The target is a phosphate ABC transporter substrate-binding protein from Holophagaceae.

Target sequence: MRRLLLALALGAALRGQEPLAVIVNPESGVSRLSRTEATNLFMGRTRRLPSGLVALPVEQIHPEGPRARFYEILANLPLPQVRAFWARLYFSGQAQPPRQTLSAEETLQVVAMNRGAIGFVERSRVDRRVRTVLLLSERAEP

Starting nanobody, numbered sequentially along the chain like the target: QVQLVESGGGLVQAGGSLRLSCAASGSIVRFLVLGWYRQAPGKQRELVAAITPFGGTTYADSVKGRFTLSRDNAKNTVYLQMNSLKPEDTAVYYCNVLGIGDYWGQGTQVTVSS

Folding the sequences together gives this model.
């Protein structure tokens, strides 16, 4: 009884570290992105995909966990710092924040329907509508 | 600064309709999820409905089929059409952006008489 409950608790903790997939439209002309390229797109430093298409960055805001993990893993940025960054850049007119969605399913739909879209979802949520171009995971320890 | 102005509240009989407006300064609502919340006296503020920049909507179960969100991007305005109003819909209604701030205005009062 106690060992089974302990194993379930450990399994839940490990499940919370599921890899995040950076996804693009299959017709985007993009097959891979580096972490630097993805960071630049999501932080508004570049406005085009490597294929030349105008980028449409999309970020899921619910549940909050995947969003927070995404920026921590991708760019070592805590979510409050990302929010402050966009508040400053948006008011200066220098960049537009990623457009927000309320679910992984909405993110998949938007990416599937927009050739320039780039988003992220948990790897288990990826389906044939989108192409994974970068996989983000916390490293297992040495 | 983000500024959101609620309007359209009032007194209406049960079964009636009202249309609330949330006018935003700037174009920030074209990128962010906007939600309507309500708070009745002595109760916690609750999310009533939310609309994404892509037109995706979600509604509280208590208002599904009666309330409809829409967005006019040219005017930076989101509308909440409230039909078949009930006395339990009586509350102060607020709009706010999700995921960025805790900026609450004074809201707009909706009172539904029986």
């Amino acid at each position: 009884m106690r060992r089974l409950l302990l194993a379930l608790a450990l399994g839940a903790a490990l499940r919370g570290q599921e890899p995040l997939a950076v996804i693009v439209n299959p017709e985007s002309g993009v097959s891979r992105l580096s972490r630097t390229e993805a960071t630049n797109l999501f932080m508004g430093r570049t406005r085009r995909l490597p294929s030349g298409l105008v980028a449409l960055p999309v970020e899921q805001i619910h549940p909050e966990g995947p969003r927070a993990r995404f920026y921590e893993i991708l760019a070592n940025l805590p979510l409050p710092q990302v929010r402050a960054f966009w508040a400053r850049l948006y008011f200066s007119g220098q960049a537009q924040p990623p457009r927000q969605t309320l679910s992984a399913e909405e993110t998949l739909q938007v990416v599937a329907m927009n050739r320039g879209a780039i988003g992220f979802v948990e790897r288990s949520r990826v389906d044939r509508r989108v192409r994974t171009v970068l996989l983000l995971s916390e490293r297992a320890e040495p | 600064q983000v500024q959101l102005v609620e309007s359209g509240g009032g007194l209406v009989q049960a079964g009636g309709s009202l249309r609330l407006s949330c006018a935003a300064s700037g174009s920030i609502v074209r990128f962010l999820v906007l939600g309507w919340y309500r708070q009745a006296p002595g109760k916690q503020r609750e999310l009533v409905a939310a609309i994404t920049p892509f037109g995706g909507t979600t509604y509280a179960d208590s208002v599904k089929g009666r309330f409809t969100l829409s967005r006019d991007n040219a005017k930076n305005t989101v509308y909440l059409q409230m039909n078949s109003l009930k006395p339990e819909d009586t509350a102060v209604y607020y709009c706010n952006v999700l995921g960025i701030g805790d900026y609450w205005g004074q809201g707009t009062q909706v009172t539904v008489s029986s």

All structures and binding outcomes here come from computational prediction, not from experiment.

The starting design is the first reference, and the first variant makes two substitutions in it, T58W and G99Q. Binder T58, in CDR2, rests against target L102, while the backbone of G99, in CDR3, hydrogen-bonds to target R83. The variant is predicted to bind much more weakly. The model cannot place it reliably on the target. Either larger side chain might crowd the interface, but their effects cannot be separated.

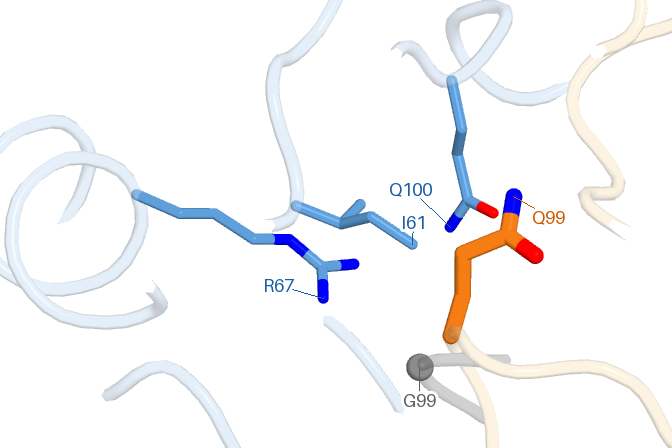
G99Q near target I61, R67 and Q100, with the variant laid onto the reference pose, the old side chain gray, the new one orange and target residues blue. In every panel, a dashed line is a polar contact in that particular model; the description keeps to bonds found in a majority of the models.

L32M changes a CDR1 leucine that lies against target Q100. Predicted binding is about the same, so the reference stays. Methionine keeps that contact and also reaches target P97, suggesting that either nonpolar side chain serves here.

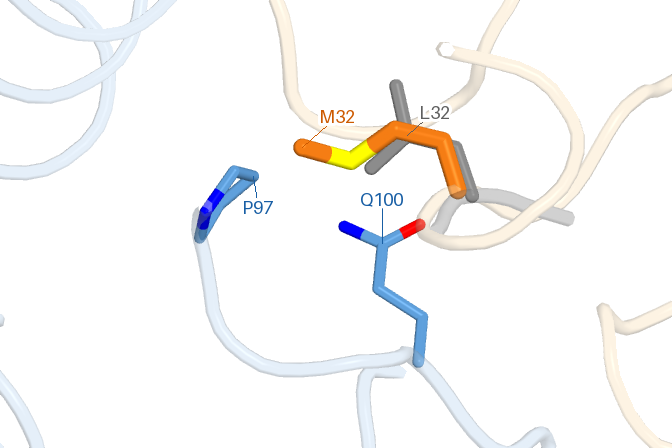
L32M with target P97 and Q100.

The next variant combines V33I and F54M. In CDR1, V33 touches target I61, Q100 and L102 and makes a backbone hydrogen bond to Q100. In CDR2, F54 sits against target V58, R99, T101 and V110. This pair is predicted to bind far more weakly, and no dependable pose emerges. Isoleucine may be too large, or methionine may be a poor replacement for a flat aromatic ring.

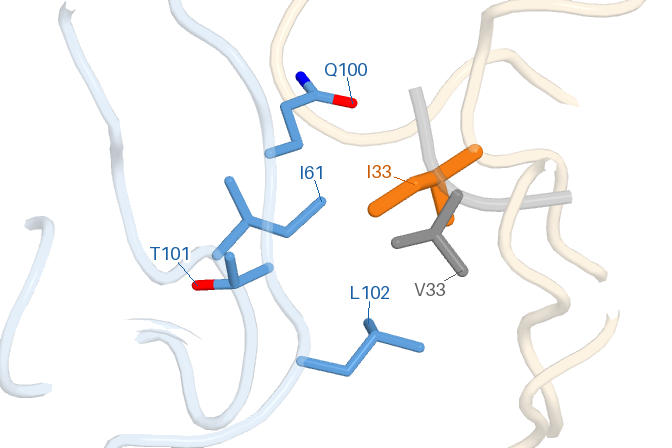
V33I with target I61, Q100, T101 and L102.

T52S removes a methyl group from a CDR2 threonine that contacts target T101, L102 and E106 and hydrogen-bonds to E106. The variant is predicted to bind much more tightly and becomes the reference. Serine keeps the hydrogen bond and the L102 contact, and the backbone of binder G56 gains its own hydrogen bond to E106. Losing the methyl probably lets the loop settle better around the glutamate, even though some packing is given up.

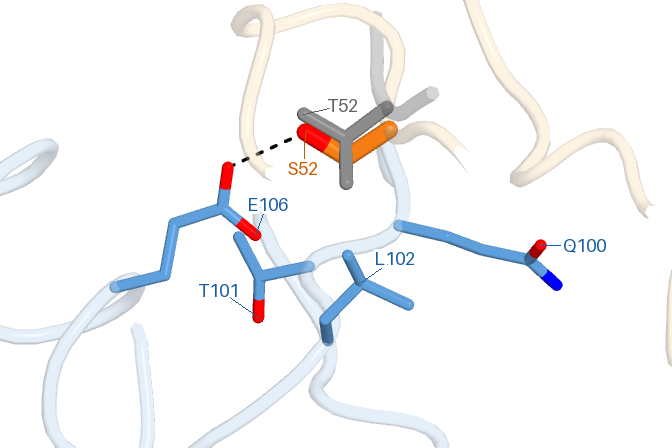
T52S with target Q100, T101, L102 and E106.

On this new reference, L32D puts an acid in place of the binder leucine that touches target Q100. The result is predicted to bind more weakly. Aspartate hydrogen-bonds to target Y90 but loses the Q100 contact. The new bond likely fails to repay the lost packing and the cost of drawing a charge partly out of water.

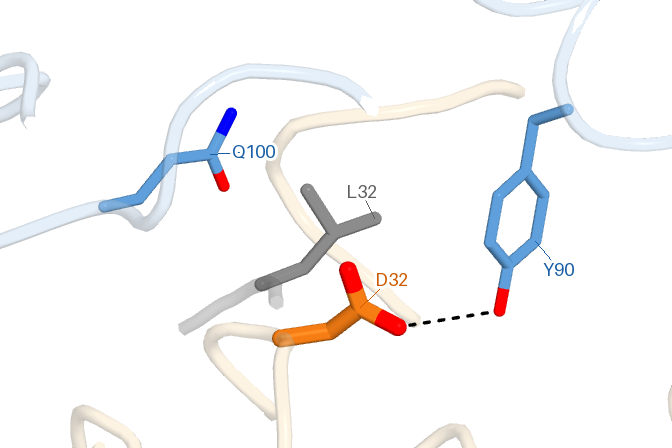
L32D with target Y90 and Q100.

G55Y and G99R replace two binder glycines. G55, in CDR2, only grazes target E106, and G99 has the backbone hydrogen bond to target R83. Much weaker binding is predicted, with no trustworthy pose. Either loop may need glycine's small size or flexibility, and an arginine could also be repelled by target R83.

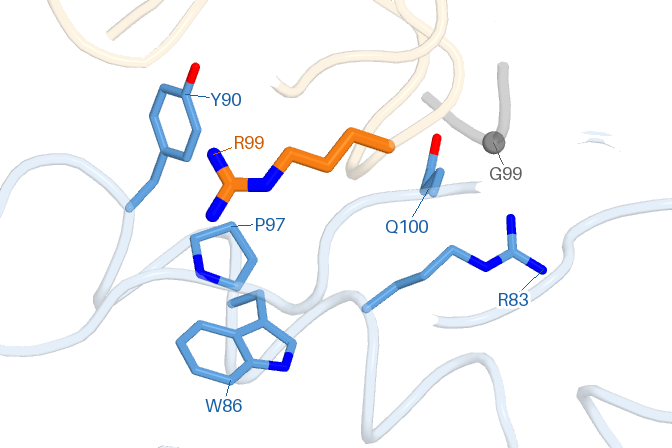
G99R near target R83, W86, Y90, P97 and Q100, with the variant laid onto the reference pose.

Another variant pairs F31R with L32D. Binder F31, in CDR1, lies along target Q96, P97 and R99 and shares a backbone-to-backbone hydrogen bond with Q100, the residue that binder L32 touches. It is predicted to bind far more weakly than the reference. The arginine makes a backbone hydrogen bond to target R99 but brings a like charge close to it, and the P97 contact and Q100 bond disappear. The aspartate again bonds to target Y90. Since L32D alone costs less, the arginine probably adds to the loss.

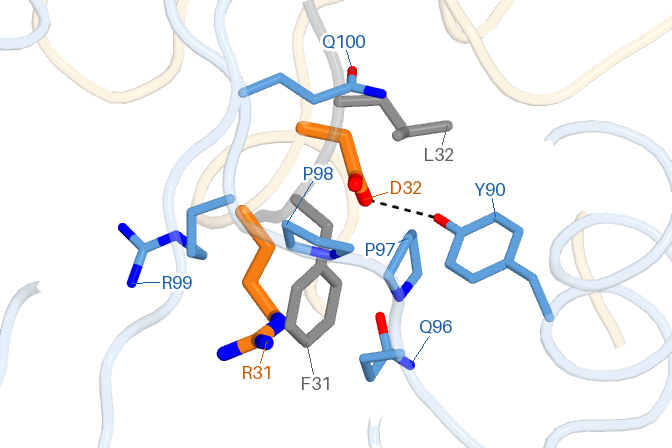
F31R and L32D with target Y90 and Q96 through Q100.

F31N and G55D change that same phenylalanine beside target Q96, P97 and R99, along with the glycine at the edge of target E106. This variant is predicted to bind about as tightly as the reference, which is retained. Asparagine preserves the backbone bond with target Q100 and hydrogen-bonds to Q96, R99 and the backbone of P97, while the aspartate hardly meets E106. Neutral polar contacts may stand in for the ring, although the two substitutions could also offset each other.

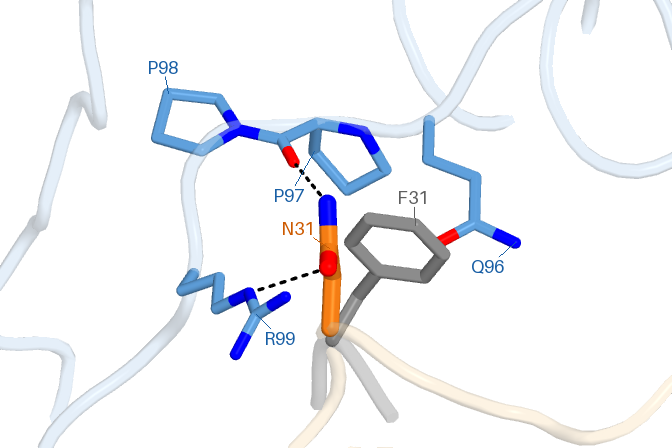
F31N with target Q96, P97, P98 and R99.

R30K and V33P both fall in CDR1. R30 just brushes target R99, whereas V33 contacts target I61, Q100 and L102 and bonds to Q100 through its backbone. Together they give a design predicted to bind much more weakly. Lysine finds no lasting contact. Proline touches the same residues as valine but loses the hydrogen bond, consistent with its lack of a backbone NH. That loss is the likelier cause, though neither substitution is tested alone.

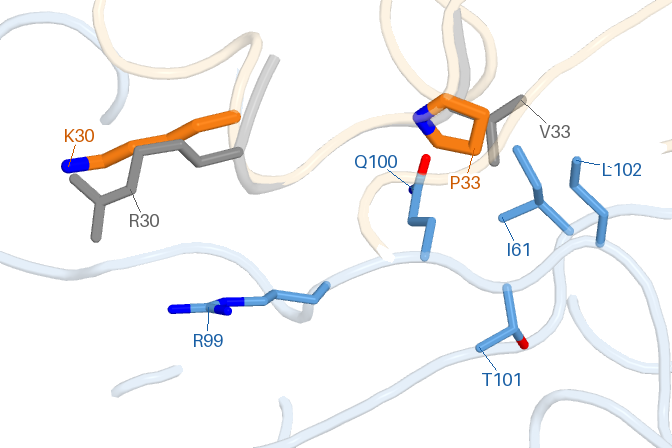
V33P and R30K with target I61 and R99 through L102.

P53K replaces a CDR2 proline that has only marginal contact with target Q100. The variant is predicted to bind more weakly. Lysine makes no stable contact, and other contacts shift: binder I28 leaves target Y90, binder F54 leaves target V58, and binder F31 loses its backbone bond with Q100. A few new contacts form, but the proline seems to matter by holding the loop in shape.

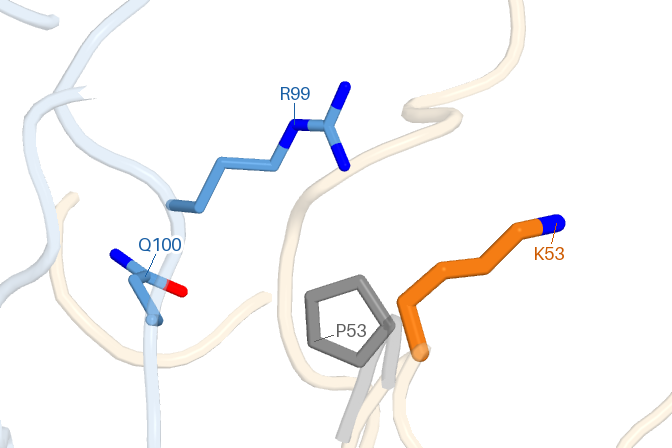
P53K with target R99 and Q100.

A50V and S52L enlarge two CDR2 residues. A50 lightly touches target L102, and S52 contacts L102 while hydrogen-bonding to target E106. Here the prediction is far weaker binding, and the pose is too uncertain to read. Leucine cannot make serine's side-chain hydrogen bond, and either substitution could overfill the space near L102.

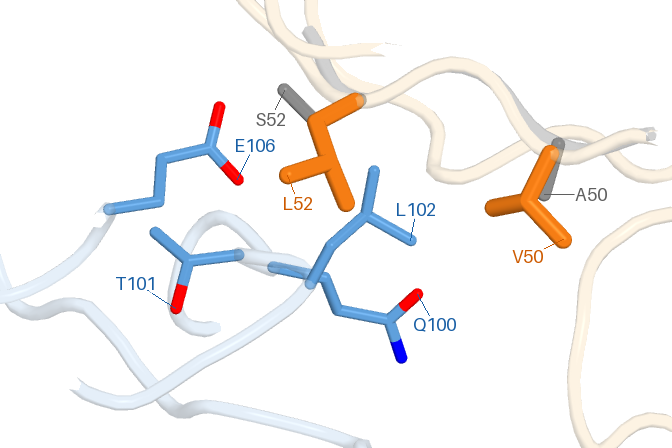
S52L and A50V near target Q100, T101, L102 and E106, with the variant laid onto the reference pose.

L32N and S52P alter the binder leucine beside target Q100 and the serine bonded to target E106. This combination is predicted to bind much more weakly, without a reliable pose. Proline removes the hydroxyl and constrains the backbone, while asparagine makes position 32 polar. Both are plausible causes.

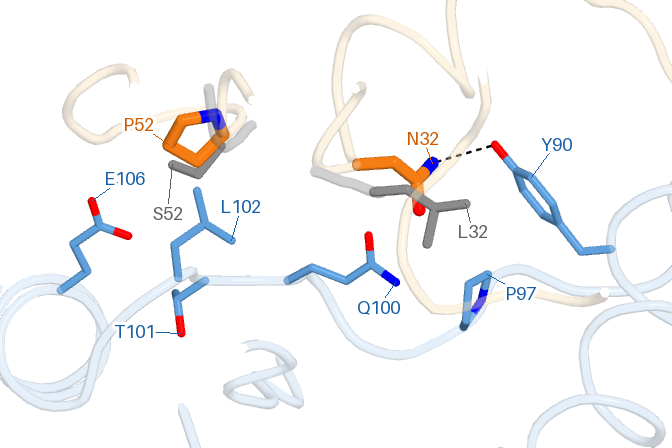
S52P and L32N near target Y90, P97, Q100 through L102 and E106, with the variant laid onto the reference pose.

V33A and L98T shrink two binder residues that touch target I61. V33 also contacts target Q100 and L102 and has its backbone bond to Q100, while L98 belongs to CDR3. The variant is predicted to bind more tightly and takes over as the reference. Alanine keeps the I61 contact and the hydrogen bond, and T98 trades its I61 contact for a backbone bond to Q100. Binder A50 and T58 now meet target L102, and binder I100 reaches target W86. Smaller side chains may let the backbones approach more closely, but the credit belongs to the pair.

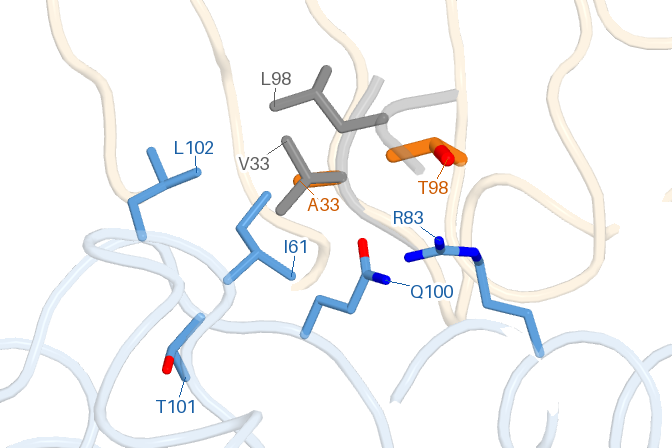
V33A and L98T with target I61, R83, Q100, T101 and L102.

With those substitutions carried forward, I51E and Y103R introduce charges at binder positions on the margin of the interface. I51, in CDR2, skims target L102, and Y103, in CDR3, skims target F91. The design is predicted to bind far more weakly. Glutamate remains marginal and arginine has no consistent partner, so the contacts do not explain the drop. Position 51 usually faces into a nanobody's core, where a charge could unsettle CDR2.

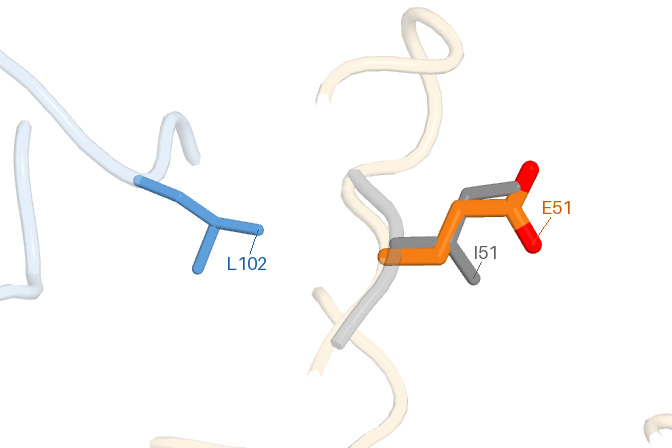
I51E with target L102.

F31R is tried alone, replacing a binder ring that now contacts target Y90, Q96 and P97, with its backbone bonded to target Q100. Binding is predicted to be weaker than for the reference. Arginine hydrogen-bonds to Q96 but gives up Y90, P97 and the backbone bond, and again sits near positively charged target R99. Since the variant with asparagine keeps that backbone bond and holds level, arginine's charge and length seem more likely at fault than the missing ring alone.

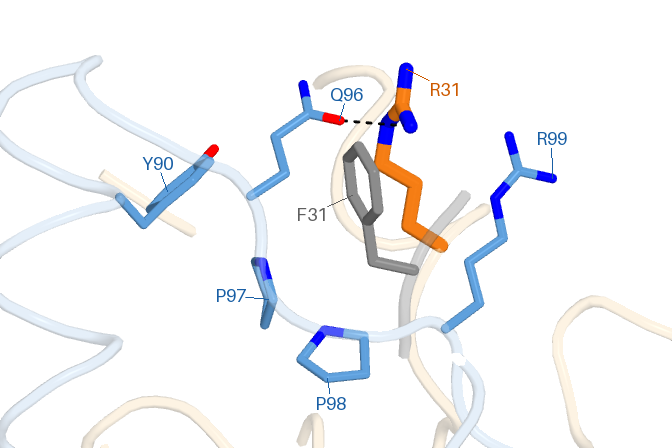
F31R with target Y90 and Q96 through R99.

The best design overall carries V33A, T52S and L98T. It is predicted to bind much more tightly than the starting nanobody, and its interface is modelled with confidence.

Final sequence: QVQLVESGGGLVQAGGSLRLSCAASGSIVRFLALGWYRQAPGKQRELVAAISPFGGTTYADSVKGRFTLSRDNAKNTVYLQMNSLKPEDTAVYYCNVTGIGDYWGQGTQVTVSS

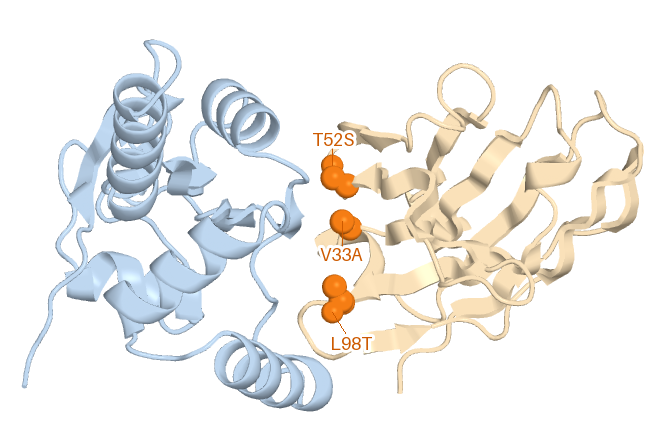
The final complex, with the target pale blue, the binder pale orange and side chains that differ from the start as orange spheres.

The predictions favor a binder that fits closely along the target from Q96 to L102 and on to the helix bearing E106. Target Q100 is central, hydrogen-bonding to the backbone at binder positions 31, 33 and 98. Alanine at 33 and threonine at 98 suit this arrangement as a pair. Around target L102 and E106, the clearest preference is a small hydroxyl side chain, serine, at binder position 52, supported by the backbone of G56 and a loop that retains P53.

Nonpolar contacts surround these bonds. Binder position 32 favors leucine or methionine against target Q100. Position 31 takes phenylalanine against target Y90, Q96 and P97, though asparagine appears tolerable alongside G55D. Binder F54 covers target V58, R99, T101 and V110, binder I100 meets target W86, Y90 and P97, and the nanobody's first two residues touch target F91, but none of these is tested on its own.

The predictions argue against arginine at binder position 31 near target R99, aspartate at 32 and lysine at 53. On the less certain evidence of paired substitutions, they also disfavor proline at 33 or 52, charges at 51 or 103, and added bulk near target L102 or at binder G99.